The target was aclacinomycin methylesterase RdmC.

Target sequence: MSEQILKINKVDICTESFGNRKDPAVLLIMGAMSSLDWWDDDFCLRLADSGRFVIRYDHRDLGRSVSYEPGTSNYTITDMADDAAGVLDAYSIERASIVGMSLGGLIGQILALRYPERVTTLTLIASSVFGTVMEKLPPMDQSILDHHAKSASMDWSNREAVIAFLADGWKTLAGSKPYEQERMYKLAKREADRAKQLPSRFNHALLAGGDEYFDRMGEISVPVLIIHGTEDPALPYEHGLALAKAIPHAELVTLDGSGHEIHSEDWDEIIDSIIKLTSR

Starting minibinder sequence: SERVKKIIKILKELIEVLKGNKNAEAQYKVAKGALKKLEDNGGDSVSPFFFLFFFSYFFGLYKKLKK

Predicted starting complex, target first:
């Protein structure tokens, strides 16, 4: 389906939907520095074919959403939660199931506390606890830091180099399951070609705020699903265990061998778990 | 706070090393933006979330440049 650029919280947000508008809604919230392209079309279509109305969107500074000059952004993680609620408003959806990956899971935690009436269920993929305990959990692997450092010596005007850098970033996030090079390069090409200003993605490093929601995850009353790979090098598996501890009623689904990724071998398990949760 | 003072020091060093690097203009500008936000807050506490995302990107870059 085609993308739509909608005015949300006085800024442009690019959204895309799959499935029947009358089906129960699922809002997909991606991680930092990653456009809506990383919610693979086929993943979205499978979820839609399971009887869900699926919405993905570009965060600020990504894809075709509002783009600020690097270093000048002033929005907070709470503003990003308000953007998610604004997407629901733009689709006239009163309540939706929220599925967040990484940063998107942190946004989803805030959304469930800030607008509990808008959230039917919460799924947290490869995420962490939005709270002070996060500082005590294992940090990201050195290989990821090394990859990020390459961004300062790469020619950002060279399309092929940019595409390779983006795809290689996801390779550093992979576990022991086979890296899906063709699929990842296809998605990296789309991200690079769709972006208004690709370097604006670095504004996500300026994200702050949300302090009023720290350490309040026990207040989340909706059904919660936690999905975490055992080989996640960005947010090690202990982050998923910490989430399960902070939200005692949550169900934990462990993806043996998976990294900080939504690997196609995991799609059936992830989607089945989401459908099970959202059928309650 | 002592933590914020350490981050400001790291940012100032990073900004100096990135200055003039044509391949890192965005990173330079973001580091400057981060420094401005921290200095404008007068040393106020910074959320753990800010440290997570800032360090996920800039700490690797900082460590590379210190070698």
């Amino acid at each position: 389906m085609s993308e739509q650029i909608l005015k949300i919280n006085k800024v442009d947000i690019c959204t895309e939907s799959f499935g029947n508008r009358k089906d129960p809604a699922v809002l997909l919230i991606m991680g930092a520095m990653s456009s809506l392209d990383w919610w693979d079309d086929d993943f979205c279509l499978r979820l839609a074919d399971s009887g869900r109305f699926v919405i993905r969107y570009d965060h600020r500074d990504l894809g075709r959403s509002v783009s600020y000059e690097p270093g000048t952004s002033n929005y907070t993680i709470t503003d990003m939660a308000d953007d998610a609620a604004g997407v629901l408003d733009a689709y006239s959806i009163e309540r939706a199931s929220i599925v967040g990956m990484s940063l998107g899971g942190l946004i989803g935690q805030i959304l469930a506390l800030r607008y509990p009436e808008r959230v039917t269920t919460l799924t947290l993929i490869a995420s962490s606890v939005f709270g002070t305990v996060m500082e005590k959990l294992p940090p990201m692997d050195q290989s990821i830091l090394d990859h990020h450092a390459k961004s300062a010596s790469m020619d950002w005007s060279n399309r092929e180099a940019v595409i390779a850098f983006l795809a290689d970033g996801w390779k550093t996030l992979a576990g022991s399951k086979p890296y899906e090079q063709e699929r990842m390069y296809k998605l990296a090409k789309r991200e690079a070609d769709r972006a208004k200003q690709l370097p604006s993605r670095f504004n996500h490093a300026l994200l702050a705020g949300g302090d009023e929601y720290f350490d309040r995850m026990g207040e989340i009353s909706v059904p919660v699903l936690i999905i975490h790979g055992t080989e996640d090098p960005a947010l090690p598996y202990e982050h998923g265990l910490a989430l399960a501890k902070a939200i005692p009623h949550a169900e934990l689904v462990t993806l043996d061998g998976s990294g900080h990724e939504i690997h196609s071998e995991d799609w059936d398990e992830i989607i089945d778990s989401i459908i099970k949760l959202t059928s309650r | 706070s002592e933590r914020v003072k350490k981050i400001i020091k790291i940012l100032k060093e990073l900004i100096e090393v990135l200055k003039g690097n044509k391949n890192a203009e965005a990173q330079y500008k973001v580091a400057k933006g981060a420094l401005k936000k921290l200095e404008d807050n007068g040393g106020d506490s910074v959320s753990p979330f800010f440290f997570l995302f800032f360090f996920s990107y800039f700490f690797g870059l900082y460590k590379k440049l210190k070698k």

Every structure and every effect on binding described here was predicted by computation, not measured.

## Step 1: Ala34His, Ser47Gly and Leu52Ile

In the starting binder, Ala34 on helix 2 grazed target Leu206, and Leu52 on helix 3 rested against target Met134. The binder's loop residue Ser47 lay lightly against target Ala208, Gly209, Asp211 and Phe214. With Ala34His, Ser47Gly and Leu52Ile, the design came out far behind in the prediction, so the start remained the running best.

His34 hydrogen-bonded to the backbone of target Ala205 and Ile52 kept its partner, but Gly47 only brushed target Glu135, and binder Lys37 lost its hydrogen bond to target Asn74. Glycine may have loosened the loop, although its effect was not isolated.

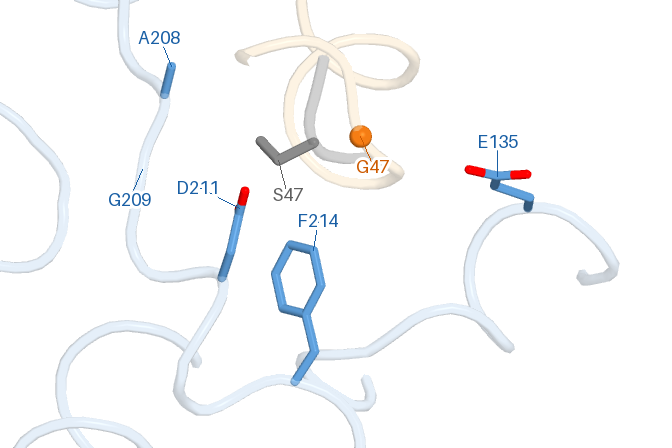
Binder Ser47Gly is shown with the old residue in gray, the new in orange, and target Glu135, Ala208, Gly209, Asp211 and Phe214 in blue. Here and below, any dashes link polar atoms that lie close in one sampled model; some don't hold up in repeat predictions, and the text doesn't count them.

## Step 2: Gln27Met, Pro48Lys and Leu61Met

Gln27Met replaced a helix 2 residue that hydrogen-bonded to target Ser151 and touched target Phe202. On helix 3, Pro48Lys changed a neighbor of target Glu135 and Phe214, and Leu61Met a neighbor of target Ala149 and Ala152. The prediction put the variant level with the running best, and it was not kept.

Met27 retained only target Phe202, and Met61 only target Ala149. Lys48 touched target Thr132 and Phe214 while its backbone hydrogen-bonded to target Asp211. Gains and losses may have canceled.

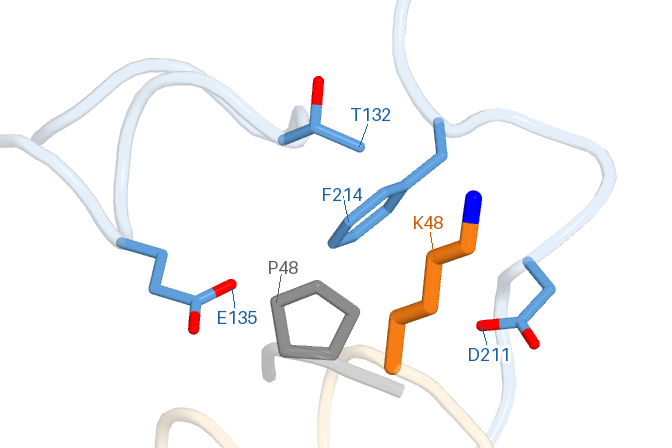
Binder Pro48Lys appears beside target Thr132, Glu135, Asp211 and Phe214.

## Step 3: Ala26Met

Ala26Met lengthened a small helix 2 side chain that sat against target Pro70 and Pro199. This mutation fell behind in the prediction and was dropped.

Met26 additionally reached target Trp156 and Phe202, but binder Gln27 lost contact with that phenylalanine, and binder Asn21 lost its hydrogen bond to the backbone of target Ala152. The methionine probably won its contacts by crowding its neighbors.

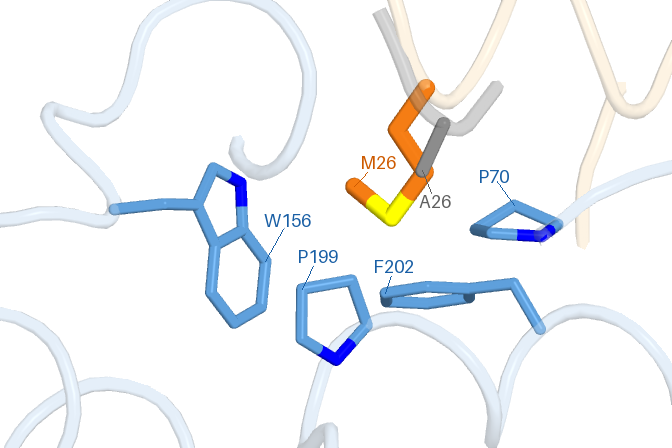
Target Pro70, Trp156, Pro199 and Phe202 are drawn around binder Ala26Met.

## Step 4: Phe53Trp, Phe58Gly and Gly60Trp

Phe53Trp, Phe58Gly and Gly60Trp redistributed bulk along binder helix 3. Phe53 had rested on target Ala32 and Leu103, and Phe58 on target Ala205, while Gly60 skimmed target Leu145 and Ala149. The variant came out behind in the prediction and was discarded.

The binder shifted on the target. Trp53 only grazed target Met33 and His148, Gly58 held no stable contact, and Trp60 met target Ala149. Moving so much aromatic bulk plausibly unseated the helix.

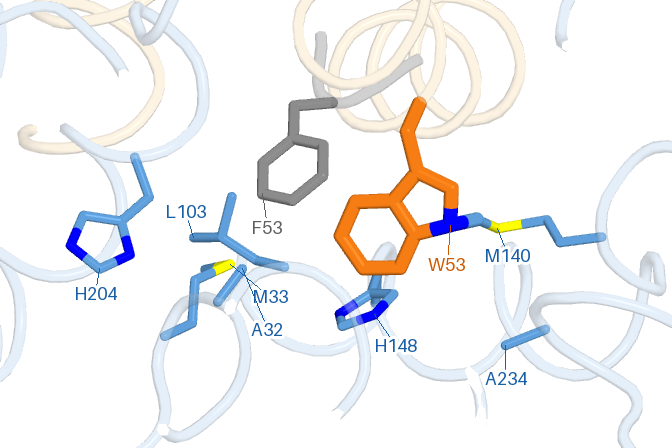
Binder Phe53Trp is shown with target residues including Ala32, Met33, Leu103 and His148.

## Step 5: Asn23Asp

Asn23Asp placed a negative charge on a binder loop residue touching target Ser153 and Met154. The predicted result was a tie, and asparagine stayed.

Asp23 kept both partners. Nearby, binder Gln27 gained contact with target Ala152 as binder Asn21 lost its hydrogen bond there. The similarly shaped side chain seemed to serve equally well, charged or not.

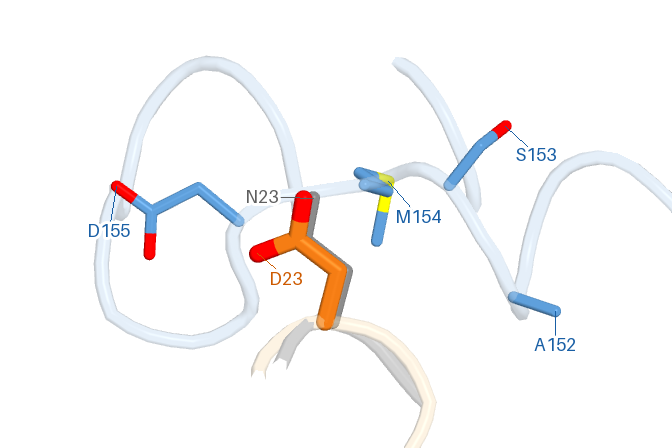
Binder Asn23Asp appears alongside target Ala152, Ser153, Met154 and Asp155.

## Step 6: Phe50Leu, Gly60Phe and Leu61Tyr

On helix 3, Phe50Leu trimmed a side chain lying on target Leu206. Gly60Phe added a ring near target Leu145 and Ala149, and Leu61Tyr enlarged the residue against target Ala149 and Ala152. Together they finished behind in the prediction, and none was retained.

Leu50 made only glancing contact with target Ala205 and Leu207, while Phe60 met target Ala149 and Tyr61 target Ala152. Binder Ser56 lost its contact with target Met140 and its backbone hydrogen bond to target His148. As in step 4, a ring at position 60 may have displaced the helix, but neither step tested it alone.

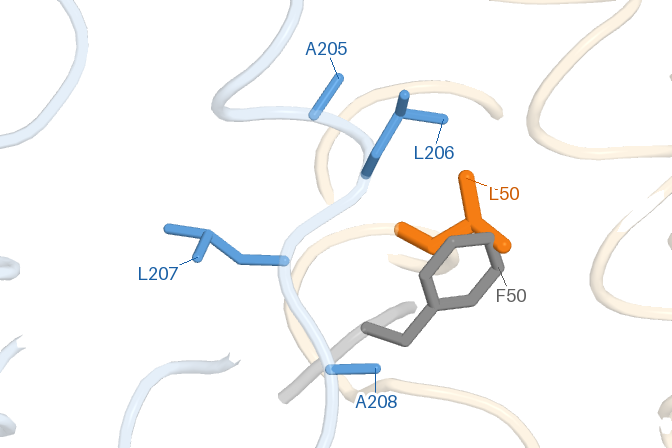
Binder Phe50Leu is drawn with target Ala205, Leu206, Leu207 and Ala208.

## Step 7: Lys29Ala, Val30Arg and Pro48Asp

Lys29Ala and Val30Arg altered helix 2 residues that both touched target Pro70, with the valine also meeting target Phe202 and Leu206. Pro48Asp replaced the proline beside target Glu135 and Phe214. The prediction placed this variant far behind the running best, which stood.

No reliable binding arrangement emerged, so new contacts could not be read. A long, charged arginine probably suited the valine's hydrophobic site poorly, and Asp48 may have repelled target Glu135.

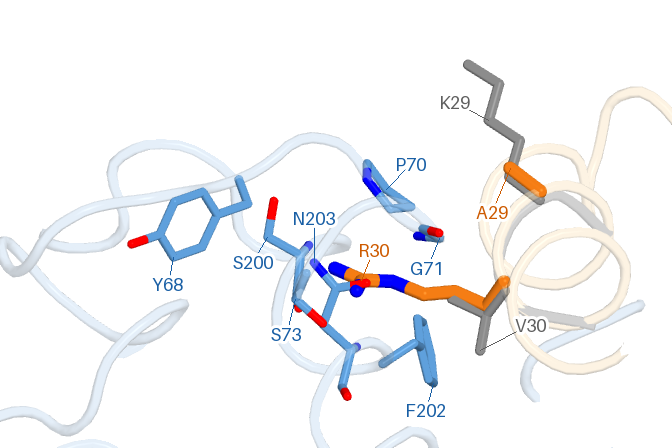
Binder Val30Arg and Lys29Ala are overlaid on the earlier design's pose, near target Pro70, Gly71, Phe202 and Asn203.

## Step 8: Gln27Val, Tyr57Phe and Leu61Ile

Gln27Val removed the amide that hydrogen-bonded to target Ser151. Tyr57Phe took the hydroxyl from a helix 3 ring touching target Met33, His148 and Phe202, and Leu61Ile reshaped the side chain on target Ala149 and Ala152. The variant drew even in the prediction and was set aside.

Val27 lay against target Ser151 and Ala152, Phe57 added target Ala205, and Ile61 kept only target Ala149. Nonpolar packing apparently made up for the lost hydrogen bonds.

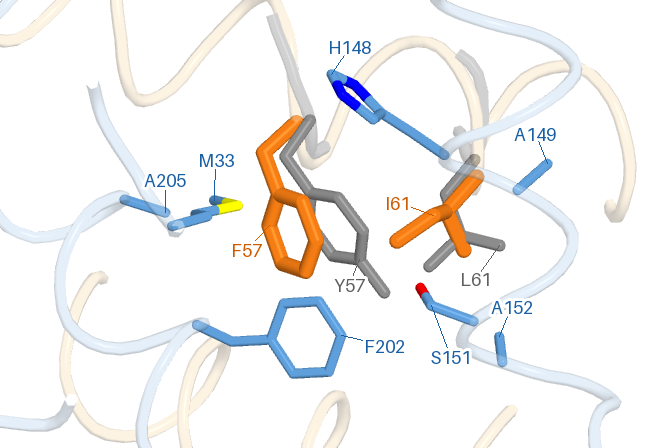
Binder Tyr57Phe and Leu61Ile appear with target Met33, His148, Ala149, Ala152, Phe202 and Ala205.

## Step 9: Phe54Lys

Phe54Lys exchanged a helix 3 ring that scarcely reached target Ala205 for a flexible, charged chain. It came out neither ahead nor behind in the prediction and was not adopted.

Lys54 lay along target Leu206 and hydrogen-bonded to the backbone of target Leu207. Rearrangements elsewhere, including binder Phe49 leaving target Ile77 and Phe130, may have offset that gain.

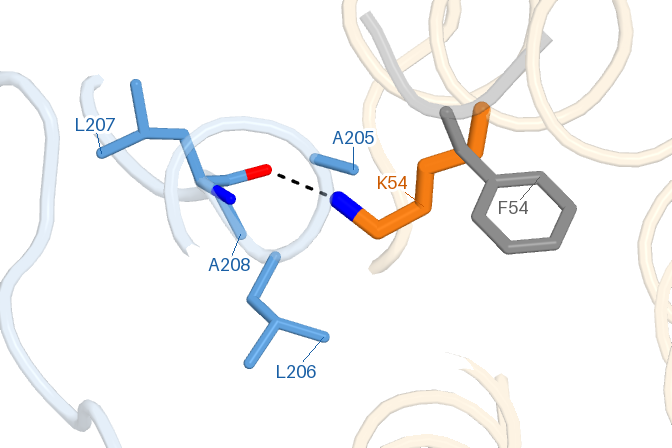
Target Ala205, Leu206, Leu207 and Ala208 are shown beside binder Phe54Lys.

## Step 10: Phe49Ile

Binder Phe49, on helix 3, sat among target Ile77, Leu103, Leu106, Phe130, Leu207 and Ala208. Phe49Ile substituted a smaller, branched side chain. This design came out ahead in the prediction and became the running best.

Ile49 touched target Phe130 and Phe214, while binder Tyr57 gained target Ala205 and binder Phe53 lost target Ala32. These contacts did not readily explain the improvement. Perhaps the hydrophobic site accommodated isoleucine with less strain than a rigid ring.

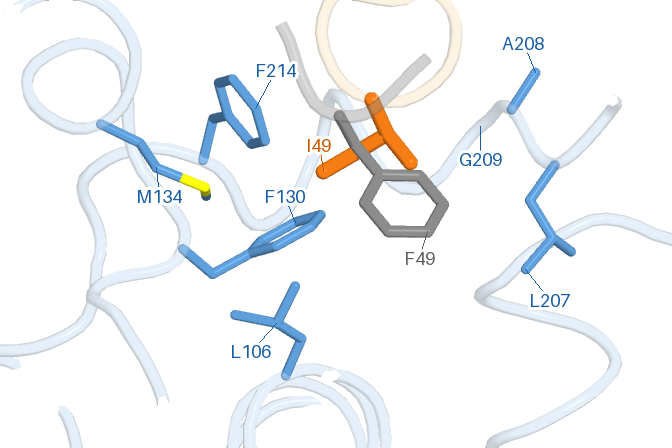
Binder Phe49Ile is drawn among target residues including Leu106, Phe130, Leu207 and Phe214.

## Step 11: Pro48Lys

Pro48Lys was now made alone, next to the new Ile49, replacing a proline that leaned on target Phe214. The prediction was essentially unchanged, so proline remained.

Lys48 kept that contact and formed a salt bridge and a backbone hydrogen bond with target Asp211. Exposed salt bridges often add little because water competes for the charges, and losses such as binder Phe50 leaving target Leu206 may have absorbed any benefit.

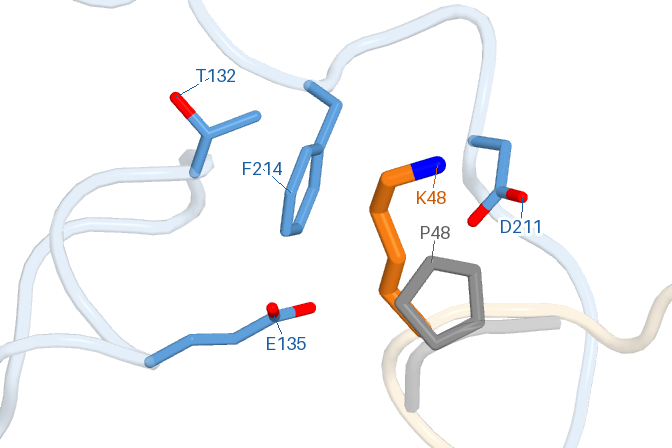
Target Thr132, Glu135, Asp211 and Phe214 are drawn around binder Pro48Lys.

## Step 12: Gln27Ile, Tyr57Phe and Gly60Pro

In the running best, Gln27 hydrogen-bonded to target Ser151 and touched target Phe202. Tyr57 met target Met33, His148 and Ala205, and Gly60 grazed target Leu145 and Ala149. Gln27Ile, Tyr57Phe and Gly60Pro together moved the design ahead in the prediction, and all were carried forward.

Ile27 nestled against target Ser151, Ala152 and Phe202, Phe57 against target Phe202 and Ala205, and Pro60 against target Leu145. Binder Phe53 also gained target Ala32 and His204, though some packing elsewhere was lost. A closer nonpolar fit was the likely cause, but no single mutation could be credited.

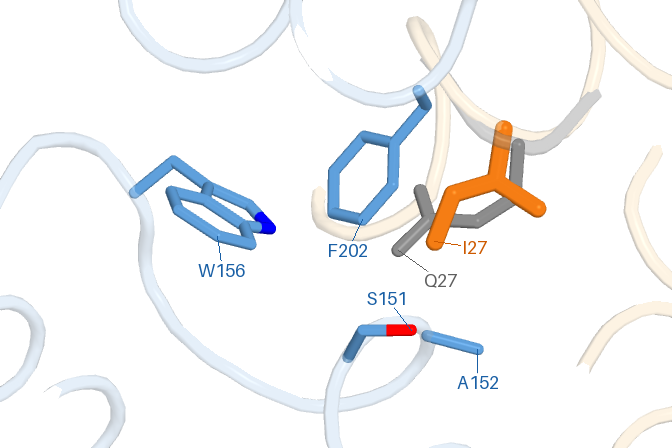
Binder Gln27Ile appears with target Ser151, Ala152, Trp156 and Phe202.

## Step 13: Asn23Leu

Asn23Leu put a hydrophobic side chain on the binder loop where it touched target Ser153 and Met154. It finished level in the prediction, leaving the running best in place.

Leu23 kept those neighbors and reached target Asp155. Taken with step 5, this suggested a position fairly indifferent to side-chain chemistry.

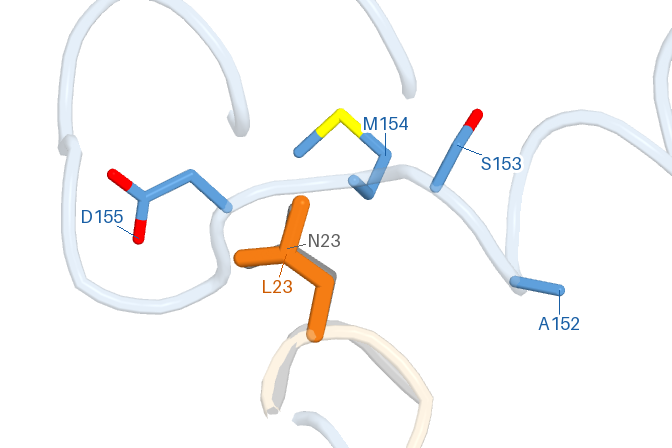
Binder Asn23Leu is shown next to target Ala152, Ser153, Met154 and Asp155.

## Step 14: Ser47Asp, Ile49Phe and Lys64Glu

Binder Ser47 now touched target Ala208 and hydrogen-bonded to the backbone of target Gly209. Ile49 met target Ile77 and Leu207, and Lys64, late in helix 3, met target Ala149. Ser47Asp, Ile49Phe and Lys64Glu left the design behind in the prediction and were rejected.

Asp47 and Glu64 preserved the old contacts, but Asp47 brought its negative charge close to target Asp211. Phe49 regained target Leu103, Leu106 and Phe130. Charge repulsion and the reversal of step 10 were both plausible causes.

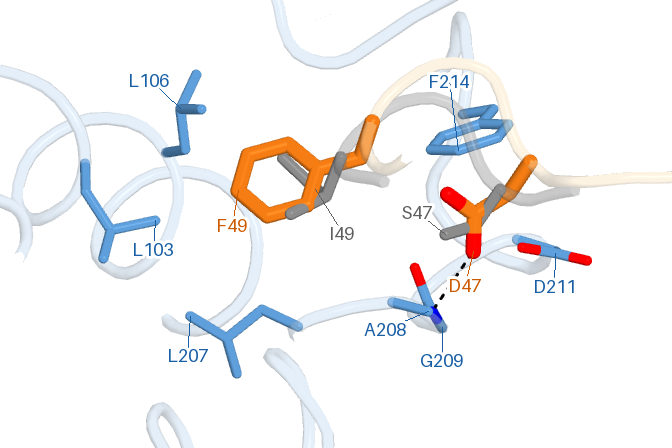
Binder Ile49Phe and Ser47Asp are drawn with target Leu103, Leu106, Leu207, Gly209 and Asp211.

## Step 15: Phe53Trp, Phe55Thr and Lys64Arg

Phe53Trp enlarged the ring surrounded by target Ala32, Met33, His204, Ala205 and Leu207. Further along helix 3, Phe55Thr changed a residue brushing target Leu145, and Lys64Arg one resting on target Ala149. The variant tied with the running best in the prediction and went no further.

Trp53 kept all those partners except target Leu207 and hydrogen-bonded to the backbone of target His204. Contacts at positions 55 and 64 were unchanged. Tryptophan thus appeared to fit, hinting that its companions or the earlier background caused the setback in step 4.

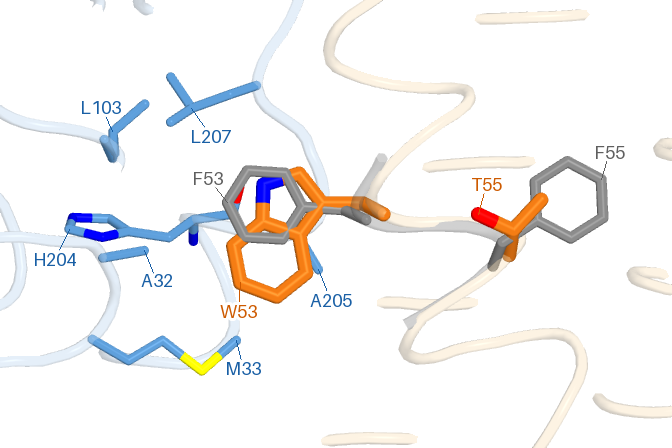
Binder Phe53Trp and Phe55Thr appear with target Ala32, Met33, Leu103, His204, Ala205 and Leu207.

## Step 16: Leu61Gln

Leu61Gln introduced an amide where binder helix 3 lay on target Ala149 and Ala152. The two designs came out even in the prediction, and leucine was retained.

Gln61 still touched target Ala149 and hydrogen-bonded to target Ser151 and the backbone of target His148. Those bonds may only have repaid the cost of stripping water from the amide.

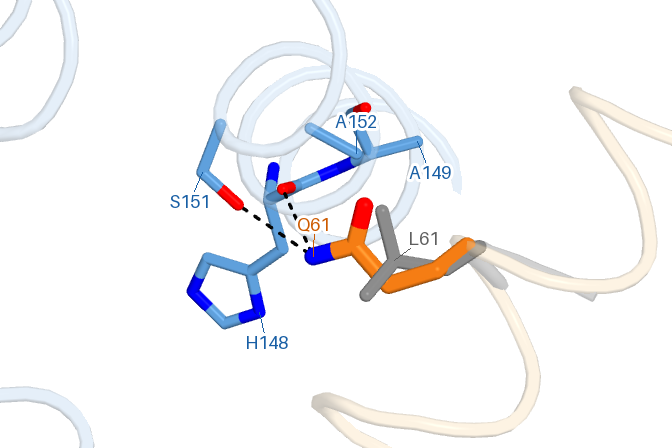
Target His148, Ala149, Ser151 and Ala152 are shown around binder Leu61Gln.

## Step 17: Gly33Ala

Gly33Ala added a methyl group where binder helix 2 just reached target Gly71 and Leu206. The prediction put neither design ahead, so glycine stayed.

Ala33 settled more firmly against both residues. There seemed to be room for the methyl group, but little to gain from it.

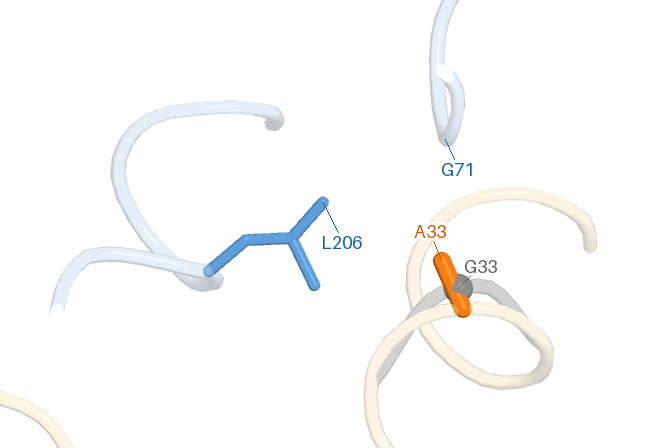
Binder Gly33Ala is drawn with target Gly71 and Leu206.

## The resulting design

The overall best was the design from step 12, which carried Gln27Ile, Phe49Ile, Tyr57Phe and Gly60Pro. It came out ahead of the start in the prediction, with a confidently modeled interface.

Final sequence: SERVKKIIKILKELIEVLKGNKNAEAIYKVAKGALKKLEDNGGDSVSPIFFLFFFSFFFPLYKKLKK

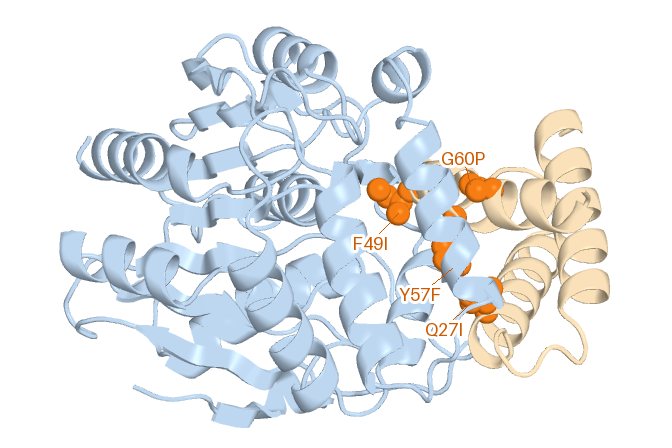
The whole final complex is shown with the target in pale blue, the binder in pale orange, and side chains that differ from the start as orange spheres.

The predictions favored a largely nonpolar face built from binder helices 2 and 3. On helix 2, this meant a small Ala26 against target Pro70, with branched Ile27 and Val30 around target Phe202. On helix 3, the clearest preference was for isoleucine over phenylalanine at position 49, beside target Ile77 and Leu207. Aromatic rings at binder positions 53, 57 and 58 gathered around target Ala205, and compact Pro60 met target Leu145. Polar links completed the interface, joining binder Arg3, Lys37, Ser47 and Ser56 to target Glu135, Ser73, Gly209 and His148, respectively.

Binder positions 23 and 61 tolerated varied chemistry, and extra polar bonds from positions 48, 54 or 61 brought no predicted gain in binding. The predictions disfavored methionine at position 26. On the weaker evidence of combined mutations, they also argued against arginine at 30, glycine or aspartate at 47, removal of the ring at 58, and large rings at 60.